Antibody Fv design against a Sphingomonas DUF3489 domain-containing protein

Target, the DUF3489 domain-containing protein: MAKQTKKLSKSATVKKMLSRGNGATLVEIMKSTGWKEHSCRAFLTGVRKTSNLLKEERPDGKTAYRIEAAPAAARAE

Starting Fv: VH: QVQLVQSGAEVKKPGASVKVSCKASGYTSTNAFIHWVRQAPGQGLEWMGEIDLQDGWTNYNEKFNTRVTMTRDTSTSTVYMELSSLRSEDTAVYYCVLIIINDDLTADLYWGQGTTVTVSS VL: DIQLTQSPSFLSASVGDRVTITCSASTSIDDLEWYQQKPGKAPKLLIYTVSNLISGVPSRFSGSGSGTEFTLTISSLQPEDFATYYCHQEEGYPETFGQGTKLEIK

In silico complex, binder last:
């Protein structure tokens, strides 16, 4: 099995975090990247240019950001 | 060490469904994804969607969203892609792609061998 | 959707030639990849994040560009470079590929 390894940019890493079902909080993004808060917010503004970025409250009360995926409810159940 | 093995070729009639498996083993990370990419004969590559191996979350290309379902069986390290209401234009090679996200901000990529699905009357 | 348009779709060149393939994105992106695919094989990643070569890829391959315009260059074409080349983005959903460039060696 041929292994190919690429280095992830900080931006690619954050976009993957945002693509997960739980998304990411601002604090999680800061911890993952080492960016300051305003840099993370500027990055999220940029993400909105190419993706539908949602701002949602998690069950624990923390605000998380998430890239919207196609809703599962659109499939016939 | 890492192995990514897809199920064998399928021949289907229009209107049927196909379920292709992708067994991913030989790695220890829980931070991984399986993507599905297809390629019709003589055509380019088309991303169908992804499944997060950590929690089962899926993200589908809108083109397929009503017809594609991706699931996982963690006990067998196997992911399934099911495509329903098959049409002749769904004839393609279907690839699973394993992406492992490492702690050092690198990603390891592995392409499956491909599964040929032929839809003909 | 972020559309990727490659040019040319087909290219015939001689061993030793310098070959350039372009990829144009419908919106500005920062992270563009290039894949090589030989007949009957799965695609192989050559270049990630515009210009970084995957380990084992010969140095005659290079990538460049920014914004909406990106290039893959082979500085001295070899017989083993006969393949179809695809640009790819995973910055926006859905992920998309260019339509491909089939490179034939004269």
């Amino acid at each position: 099995m041929a292994k190919q390894t690429k280095k992830l940019s900080k931006s690619a890493t954050v976009k993957k975090m945002l693509s997960r079902g739980n998304g990411a909080t601002l604090v999680e993004i800061m911890k993952s990247t080492g960016w300051k808060e305003h840099s993370c917010r500027a990055f999220l503004t940029g993400v909105r240019k190419t993706s539908n970025l949602l701002k949602e409250e998690r069950p624990d009360g923390k605000t998380a950001y998430r890239i919207e995926a196609a809703p599962a409810a659109a499939r016939a159940e | 060490q890492v192995q990514l093995v897809q199920s064998g070729a399928e021949v289907k009639k229009p209107g049927a469904s196909v379920k292709v498996s992708c067994k991913a083993s030989g790695y220890t990370s829980t931070n991984a994804f399986i993507h599905w990419v297809r390629q019709a004969p003589g055509q380019g590559l088309e991303w169908m969607g992804e499944i997060d191996l950590q929690d089962g979350w899926t993200n589908y290309n809108e083109k397929f969203n009503t017809r594609v379902t991706m699931t996982r069986d963690t006990s067998t390290s196997t992911v399934y892609m099911e495509l329903s209401s098959l049409r002749s234009e769904d004839t393609a090679v279907y690839y699973c792609v394993l992406i492992i996200i490492n702690d050092d901000l690198t990603a390891d990529l592995y392409w499956g061998q491909g599964t040929t699905v032929t839809v003909s009357s | 959707d972020i559309q990727l348009t490659q040019s040319p779709s087909f290219l015939s060149a001689s061993v030793g030639d310098r070959v350039t393939i372009t990829c144009s994105a419908s919106t500005s992106i920062d992270d563009l990849e290039w894949y090589q695919q030989k007949p009957g094989k799965a695609p192989k990643l050559l270049i990630y994040t515009v210009s970084n070569l995957i380990s084992g890829v010969p140095s005659r391959f290079s990538g460049s560009g920014s914004g909406t315009e990106f290039t893959l260059t082979i500085s001295s074409l070899q017989p083993e470079d006969f393949a179809t080349y695809y640009c790819h983005q995973e910055e926006g959903y859905p992920e998309t590929f260019g339509q491909g460039t089939k490179l034939e060696i004269k």

The site has two parts. The target's N-terminal strand pairs with heavy CDR-H3 through backbone hydrogen bonds at target Gln4, Lys6 and Leu8, while light chain glutamates meet the Lys6 side chain. A basic patch around target Lys15, Lys16, Ser19 and Arg20, with Ile67 and Ala69 nearby, faces CDR-H1, CDR-H2 and CDR-L3. Numbering is sequential along each chain.

Every complex here is a model, and every binding outcome is predicted from those models rather than measured. Each candidate is built on and compared with the current lead, initially the starting Fv.

1. Light Y48N replaces a framework tyrosine lying against target Lys6 and Lys7. Computed binding stays level, and the lead is unchanged. Asn48 keeps both contacts and hydrogen bonds to the Lys7 backbone as the Fv settles differently, which may offset losing the ring.

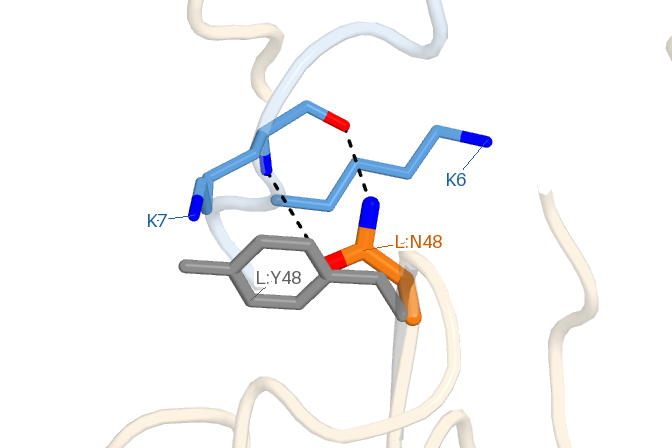
Light Y48N beside target Lys6 and Lys7, with the old side chain gray, the new one orange and target residues blue. The close-ups each come from a single predicted structure, whose polar contacts are dashed; the text counts only contacts that most of the models share.

2. Heavy T106F enlarges a CDR-H3 residue that only grazes target Thr5 through Leu8. The replacement is predicted to be neutral and is not kept. Phe106 rests on target Thr5 and Lys7, but heavy Phe33 and Asp52 lose packing at the basic patch, so gain and loss may cancel.

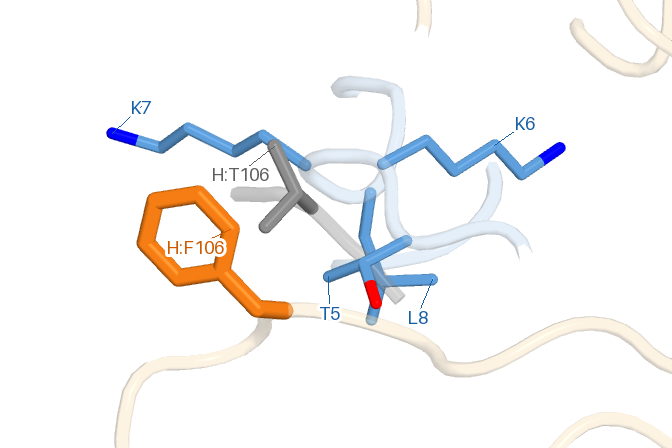
Heavy T106F along target Thr5 through Leu8.

3. Heavy F33E puts an acid in place of a CDR-H1 ring touching target Lys16 and Arg20. Predicted binding is much the same, so Phe33 stays. Glu33 forms a salt bridge with Lys16, apparently an even trade for the packing.

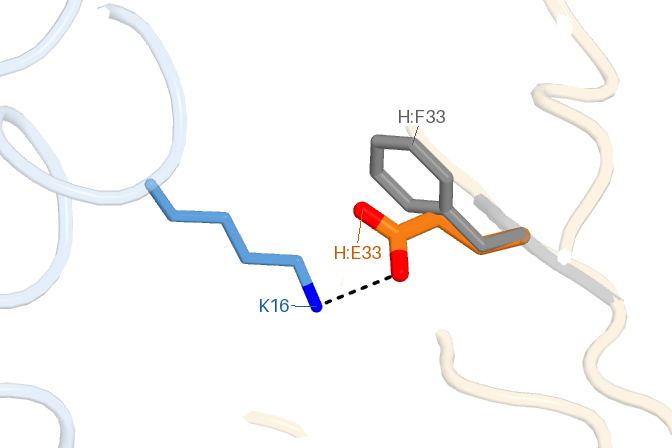
Heavy F33E with target Lys16.

4. Light E33W replaces a CDR-L1 glutamate salt-bridged to target Lys6. This candidate is less likely to bind, by the model, and is dropped. It yields no reliable bound structure to inspect. Plausibly, tryptophan both removes the lysine's countercharge and crowds it.

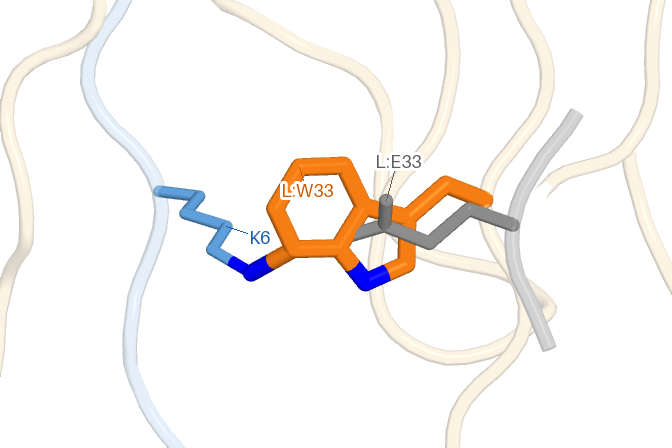
Light E33W with target Lys6.

5. Light E90D shortens the other acid paired with target Lys6, this one in CDR-L3. Computed binding holds steady, and the lead stands. Asp90 still makes the salt bridge, suggesting some latitude in reach.

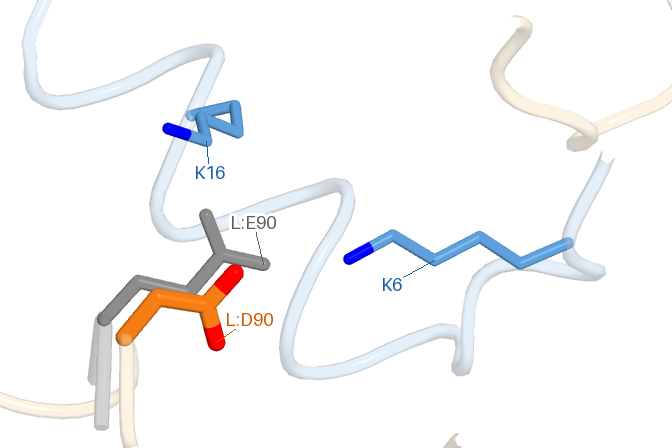
Light E90D near target Lys6 and Lys16.

6. Heavy Y110M changes a CDR-H3 tyrosine covering target Met1, Ala2 and Lys3. The prediction is neutral, and Tyr110 remains. Methionine still reaches Met1 and Lys3, so a flexible nonpolar chain seems an adequate substitute for the ring.

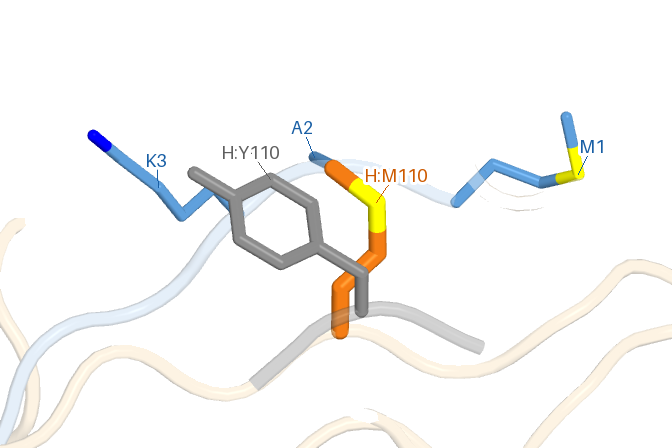
Heavy Y110M beside target Met1, Ala2 and Lys3.

7. Light E90H exchanges the CDR-L3 partner of target Lys6 for histidine. The candidate is expected to bind about as well as the current lead and is set aside. The Fv repositions, with His90 only brushing Lys6. This salt bridge appears dispensable, perhaps because light Glu33 still supplies a countercharge.

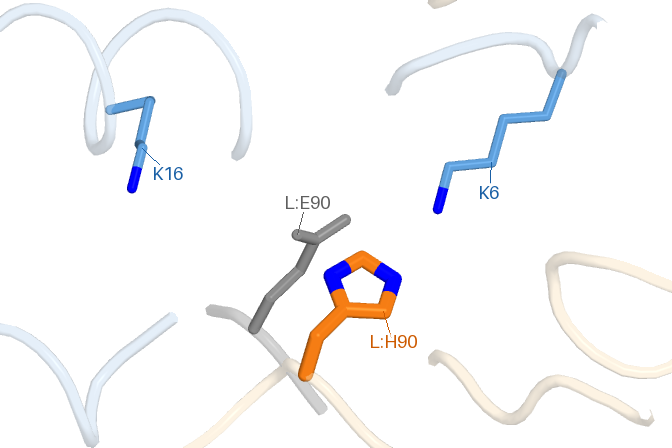
Light E90H near target Lys6 and Lys16.

8. Light Y93R replaces a CDR-L3 tyrosine that hydrogen bonds to target Ser19 and leans on Ile67. Computed binding hardly moves, so tyrosine stays. Arg93 touches target Ala69 instead, while heavy Phe33 and Glu50 let go of target Lys16. The contacts do not explain why these losses cost so little.

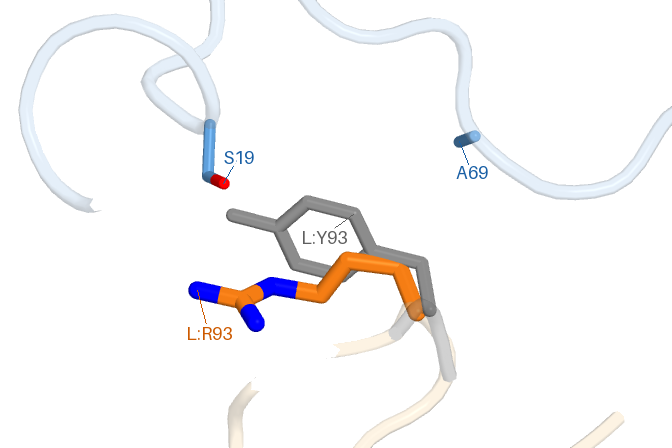
Light Y93R with target Ser19 and Ala69.

9. Heavy W57F shrinks a CDR-H2 aromatic resting on target Ala69. Computed binding goes up, and this candidate becomes the current lead. Phe57 lies against target Arg20 and Gly21. The smaller ring probably fits better beside this loop, where glycine leaves the backbone accessible.

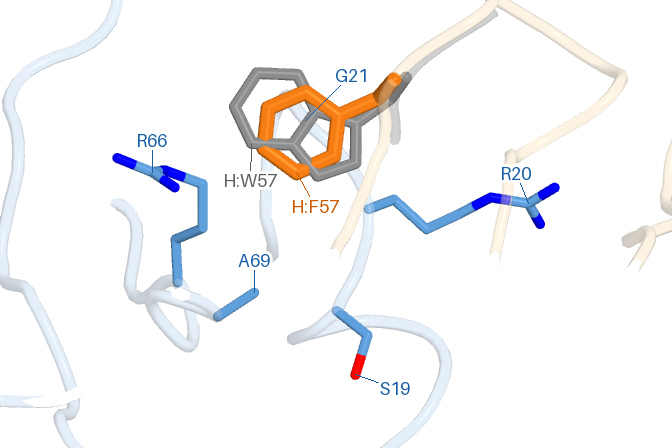
Heavy W57F among target Arg20, Gly21 and Ala69.

10. Heavy D55W replaces a CDR-H2 aspartate in faint contact with target Gly21. It is predicted to be deleterious and is discarded. Trp55 merely skims target Arg20 and Asn22, and the Fv moves. Heavy Phe57 and Asn31 lose Arg20, and heavy Glu50 loses target Lys16. The added bulk may unseat neighboring residues while offering little in return.

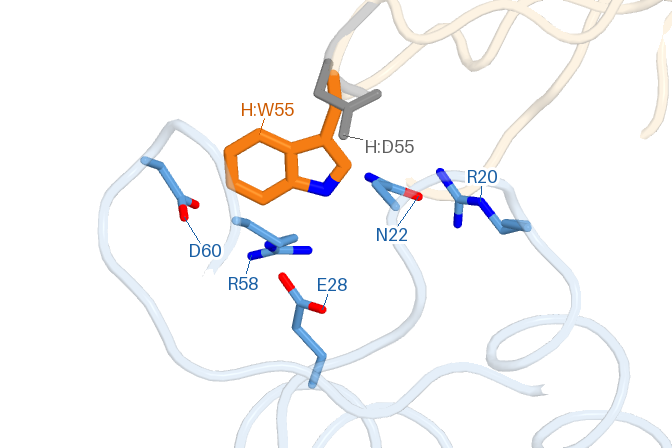
Heavy D55W near target Arg20 and Asn22.

11. Light T27N alters a CDR-L1 residue with no consistent hold on the target. Predicted binding is essentially unchanged, and the lead stands. Asn27 makes no lasting contact either, which probably explains the indifference.

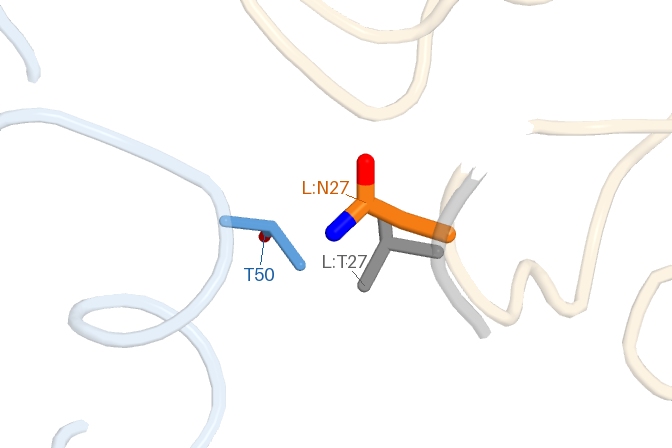
Light T27N with target Thr50.

12. Light E95Y replaces a CDR-L3 glutamate that has no regular partner on the target. The candidate is expected to be a stronger binder and takes over as the current lead. Tyr95 only grazes target Lys16 and Ser19. Elsewhere, heavy Phe57, Tyr60 and Asn65 gain packing with target Arg66, Arg75 and Ala70, respectively, and light Glu90 releases target Lys6. The benefit may therefore be indirect, arising from a resettled interface.

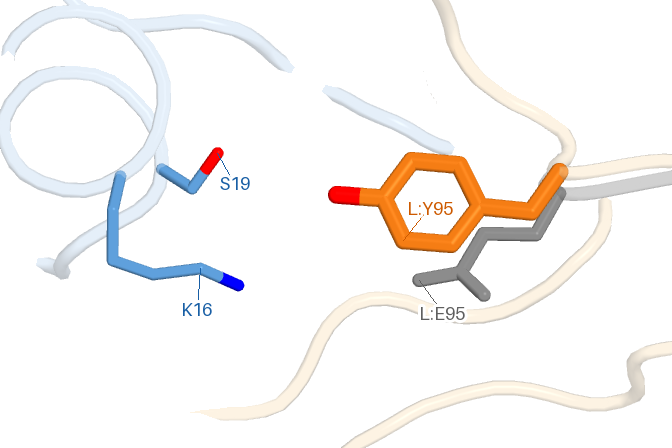
Light E95Y beside target Lys16 and Ser19.

13. Heavy F57W restores tryptophan where phenylalanine now touches target Arg20, Gly21 and Arg66. Computed binding goes down sharply, so Phe57 stays. Trp57 reaches target Ser19, Arg20, Gly21 and Ala69 but not Arg66. Heavy Asn59 loses its hydrogen bond to the Ser19 backbone, and the packing gained by heavy Tyr60 and Asn65 disappears. The larger ring seems to make its contacts at its neighbors' expense.

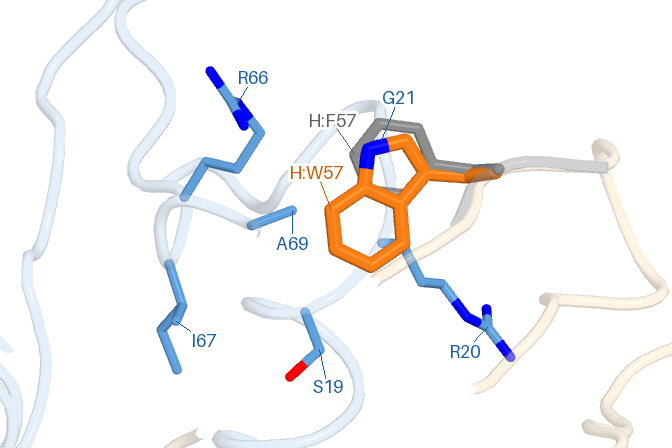
Heavy F57W among target Ser19, Arg20, Gly21, Arg66 and Ala69.

14. Light Y48N again removes the ring against target Lys6 and Lys7, now with heavy Phe57 and light Tyr95 present. It is predicted to be neutral and is left out. Asn48 touches Lys6 and bonds to the Lys7 backbone. Light chain gains along the strand may balance heavy chain losses at target Arg66 and Arg75.

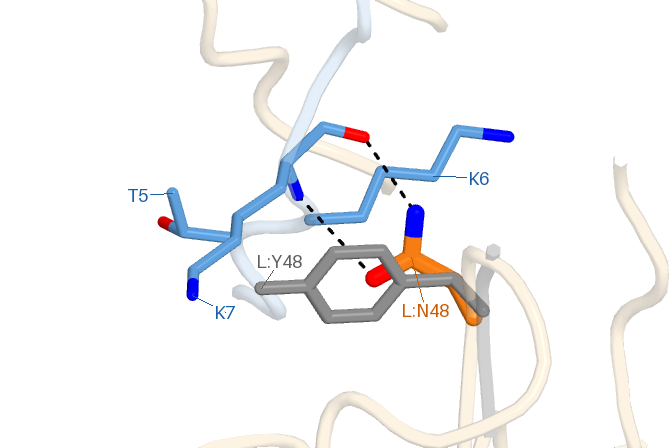
Light Y48N along target Thr5, Lys6 and Lys7.

15. Heavy D52Y replaces the CDR-H2 aspartate salt-bridged to target Arg20. The replacement is predicted to be beneficial and joins the current lead. Tyr52 lies against Arg20, heavy Asp55 bonds to the target Gly21 backbone, and heavy Asn59 meets target Glu68. Heavy Asn31 and Phe33 lose Arg20, and heavy Glu50 loses its bridge to target Lys16. Arginine's flat guanidinium group and long stem suit aromatic partners, which may matter more here than charge pairing.

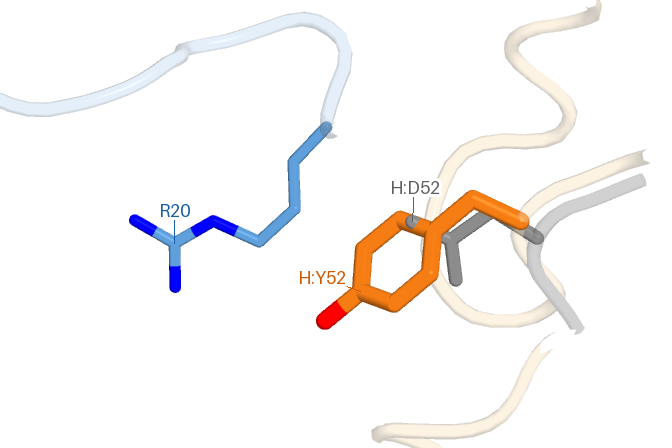
Heavy D52Y with target Arg20.

16. Light I54M changes a CDR-L2 isoleucine touching target Gln4 and Lys6. By the model, the candidate is about equally likely to bind, and it is not adopted. Met54 keeps both contacts and adds target Thr5, suggesting that either nonpolar chain covers the strand adequately.

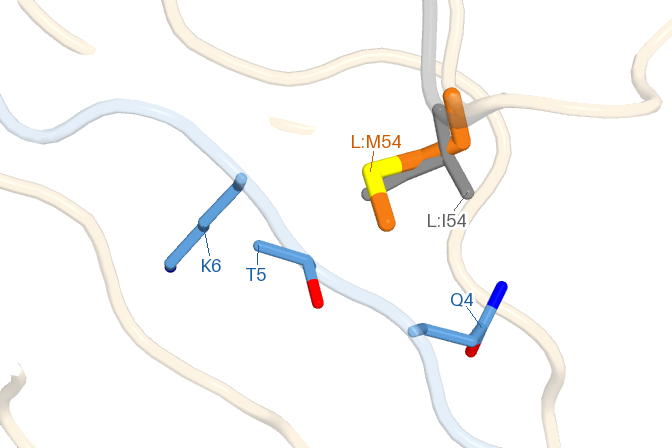
Light I54M along target Gln4, Thr5 and Lys6.

17. Heavy F57W, now alongside heavy Tyr52, replaces the ring on target Arg20, Gly21 and Arg66. A weaker binder is expected, and the lead keeps phenylalanine. Trp57 touches target Ser19, Arg20, Gly21 and Ile67 and even bonds to the Ile67 backbone. However, Arg66 is lost, and heavy Asn59 parts from target Glu68 and Ala69, again suggesting that the indole is too bulky.

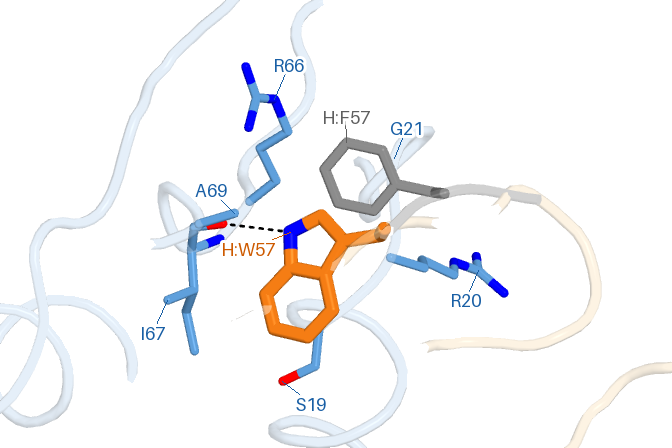
Heavy F57W among target Arg20, Gly21, Arg66 and Ile67.

18. Light Y48N replaces a tyrosine that now bonds to the target Lys7 backbone as well as touching Lys6 and Lys7. Computed binding is level, and Tyr48 stays. Asn48 preserves the hydrogen bond and the Lys6 contact, while light Leu45 and Asn52 close in on the lysines, probably covering for the ring.

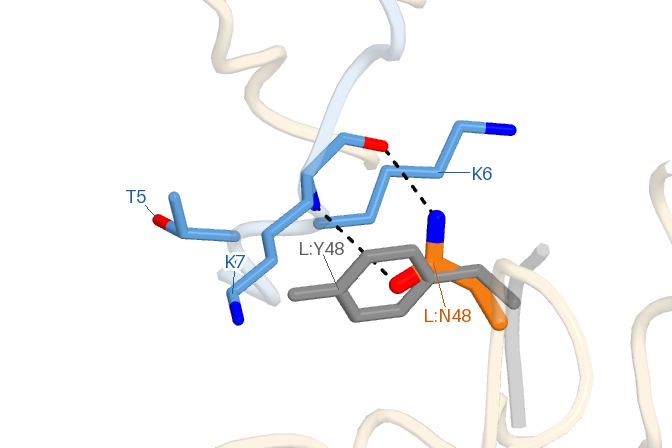
Light Y48N beside target Thr5, Lys6 and Lys7.

The best design is candidate 15, carrying heavy D52Y/W57F and light E95Y. It is expected to be a much stronger binder than the starting Fv, although confidence in its modeled interface is only moderate.

Final Fv: VH: QVQLVQSGAEVKKPGASVKVSCKASGYTSTNAFIHWVRQAPGQGLEWMGEIYLQDGFTNYNEKFNTRVTMTRDTSTSTVYMELSSLRSEDTAVYYCVLIIINDDLTADLYWGQGTTVTVSS VL: DIQLTQSPSFLSASVGDRVTITCSASTSIDDLEWYQQKPGKAPKLLIYTVSNLISGVPSRFSGSGSGTEFTLTISSLQPEDFATYYCHQEEGYPYTFGQGTKLEIK

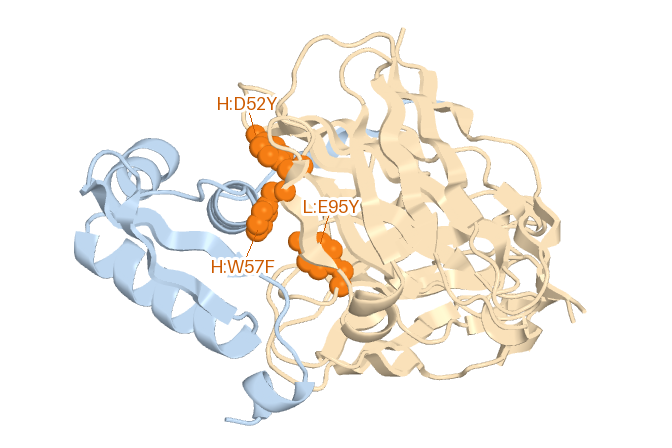
The whole final complex, target pale blue and binder pale orange, with heavy D52Y/W57F and light E95Y as orange spheres.

Along the target strand, the predictions favor keeping an acid at light 33 opposite target Lys6, though only tryptophan is tested in its place. Heavy Leu105, Ala107 and Leu109 supply the backbone pairing and are never varied. Light 48, 54 and 90 and heavy 106 and 110 tolerate the replacements tried, without predicted gain.

The predicted improvements gather around target Lys16 through Gly21. They favor tyrosine at heavy 52 against target Arg20, phenylalanine at heavy 57 against target Arg20, Gly21 and Arg66, and tyrosine at light 95. Heavy 55 does better as a small polar aspartate, which bonds to the target backbone. The predictions argue against tryptophan at heavy 55, heavy 57 and light 33. They also caution against assuming that a basic patch always needs acids, or that a side chain touching more residues is the better choice.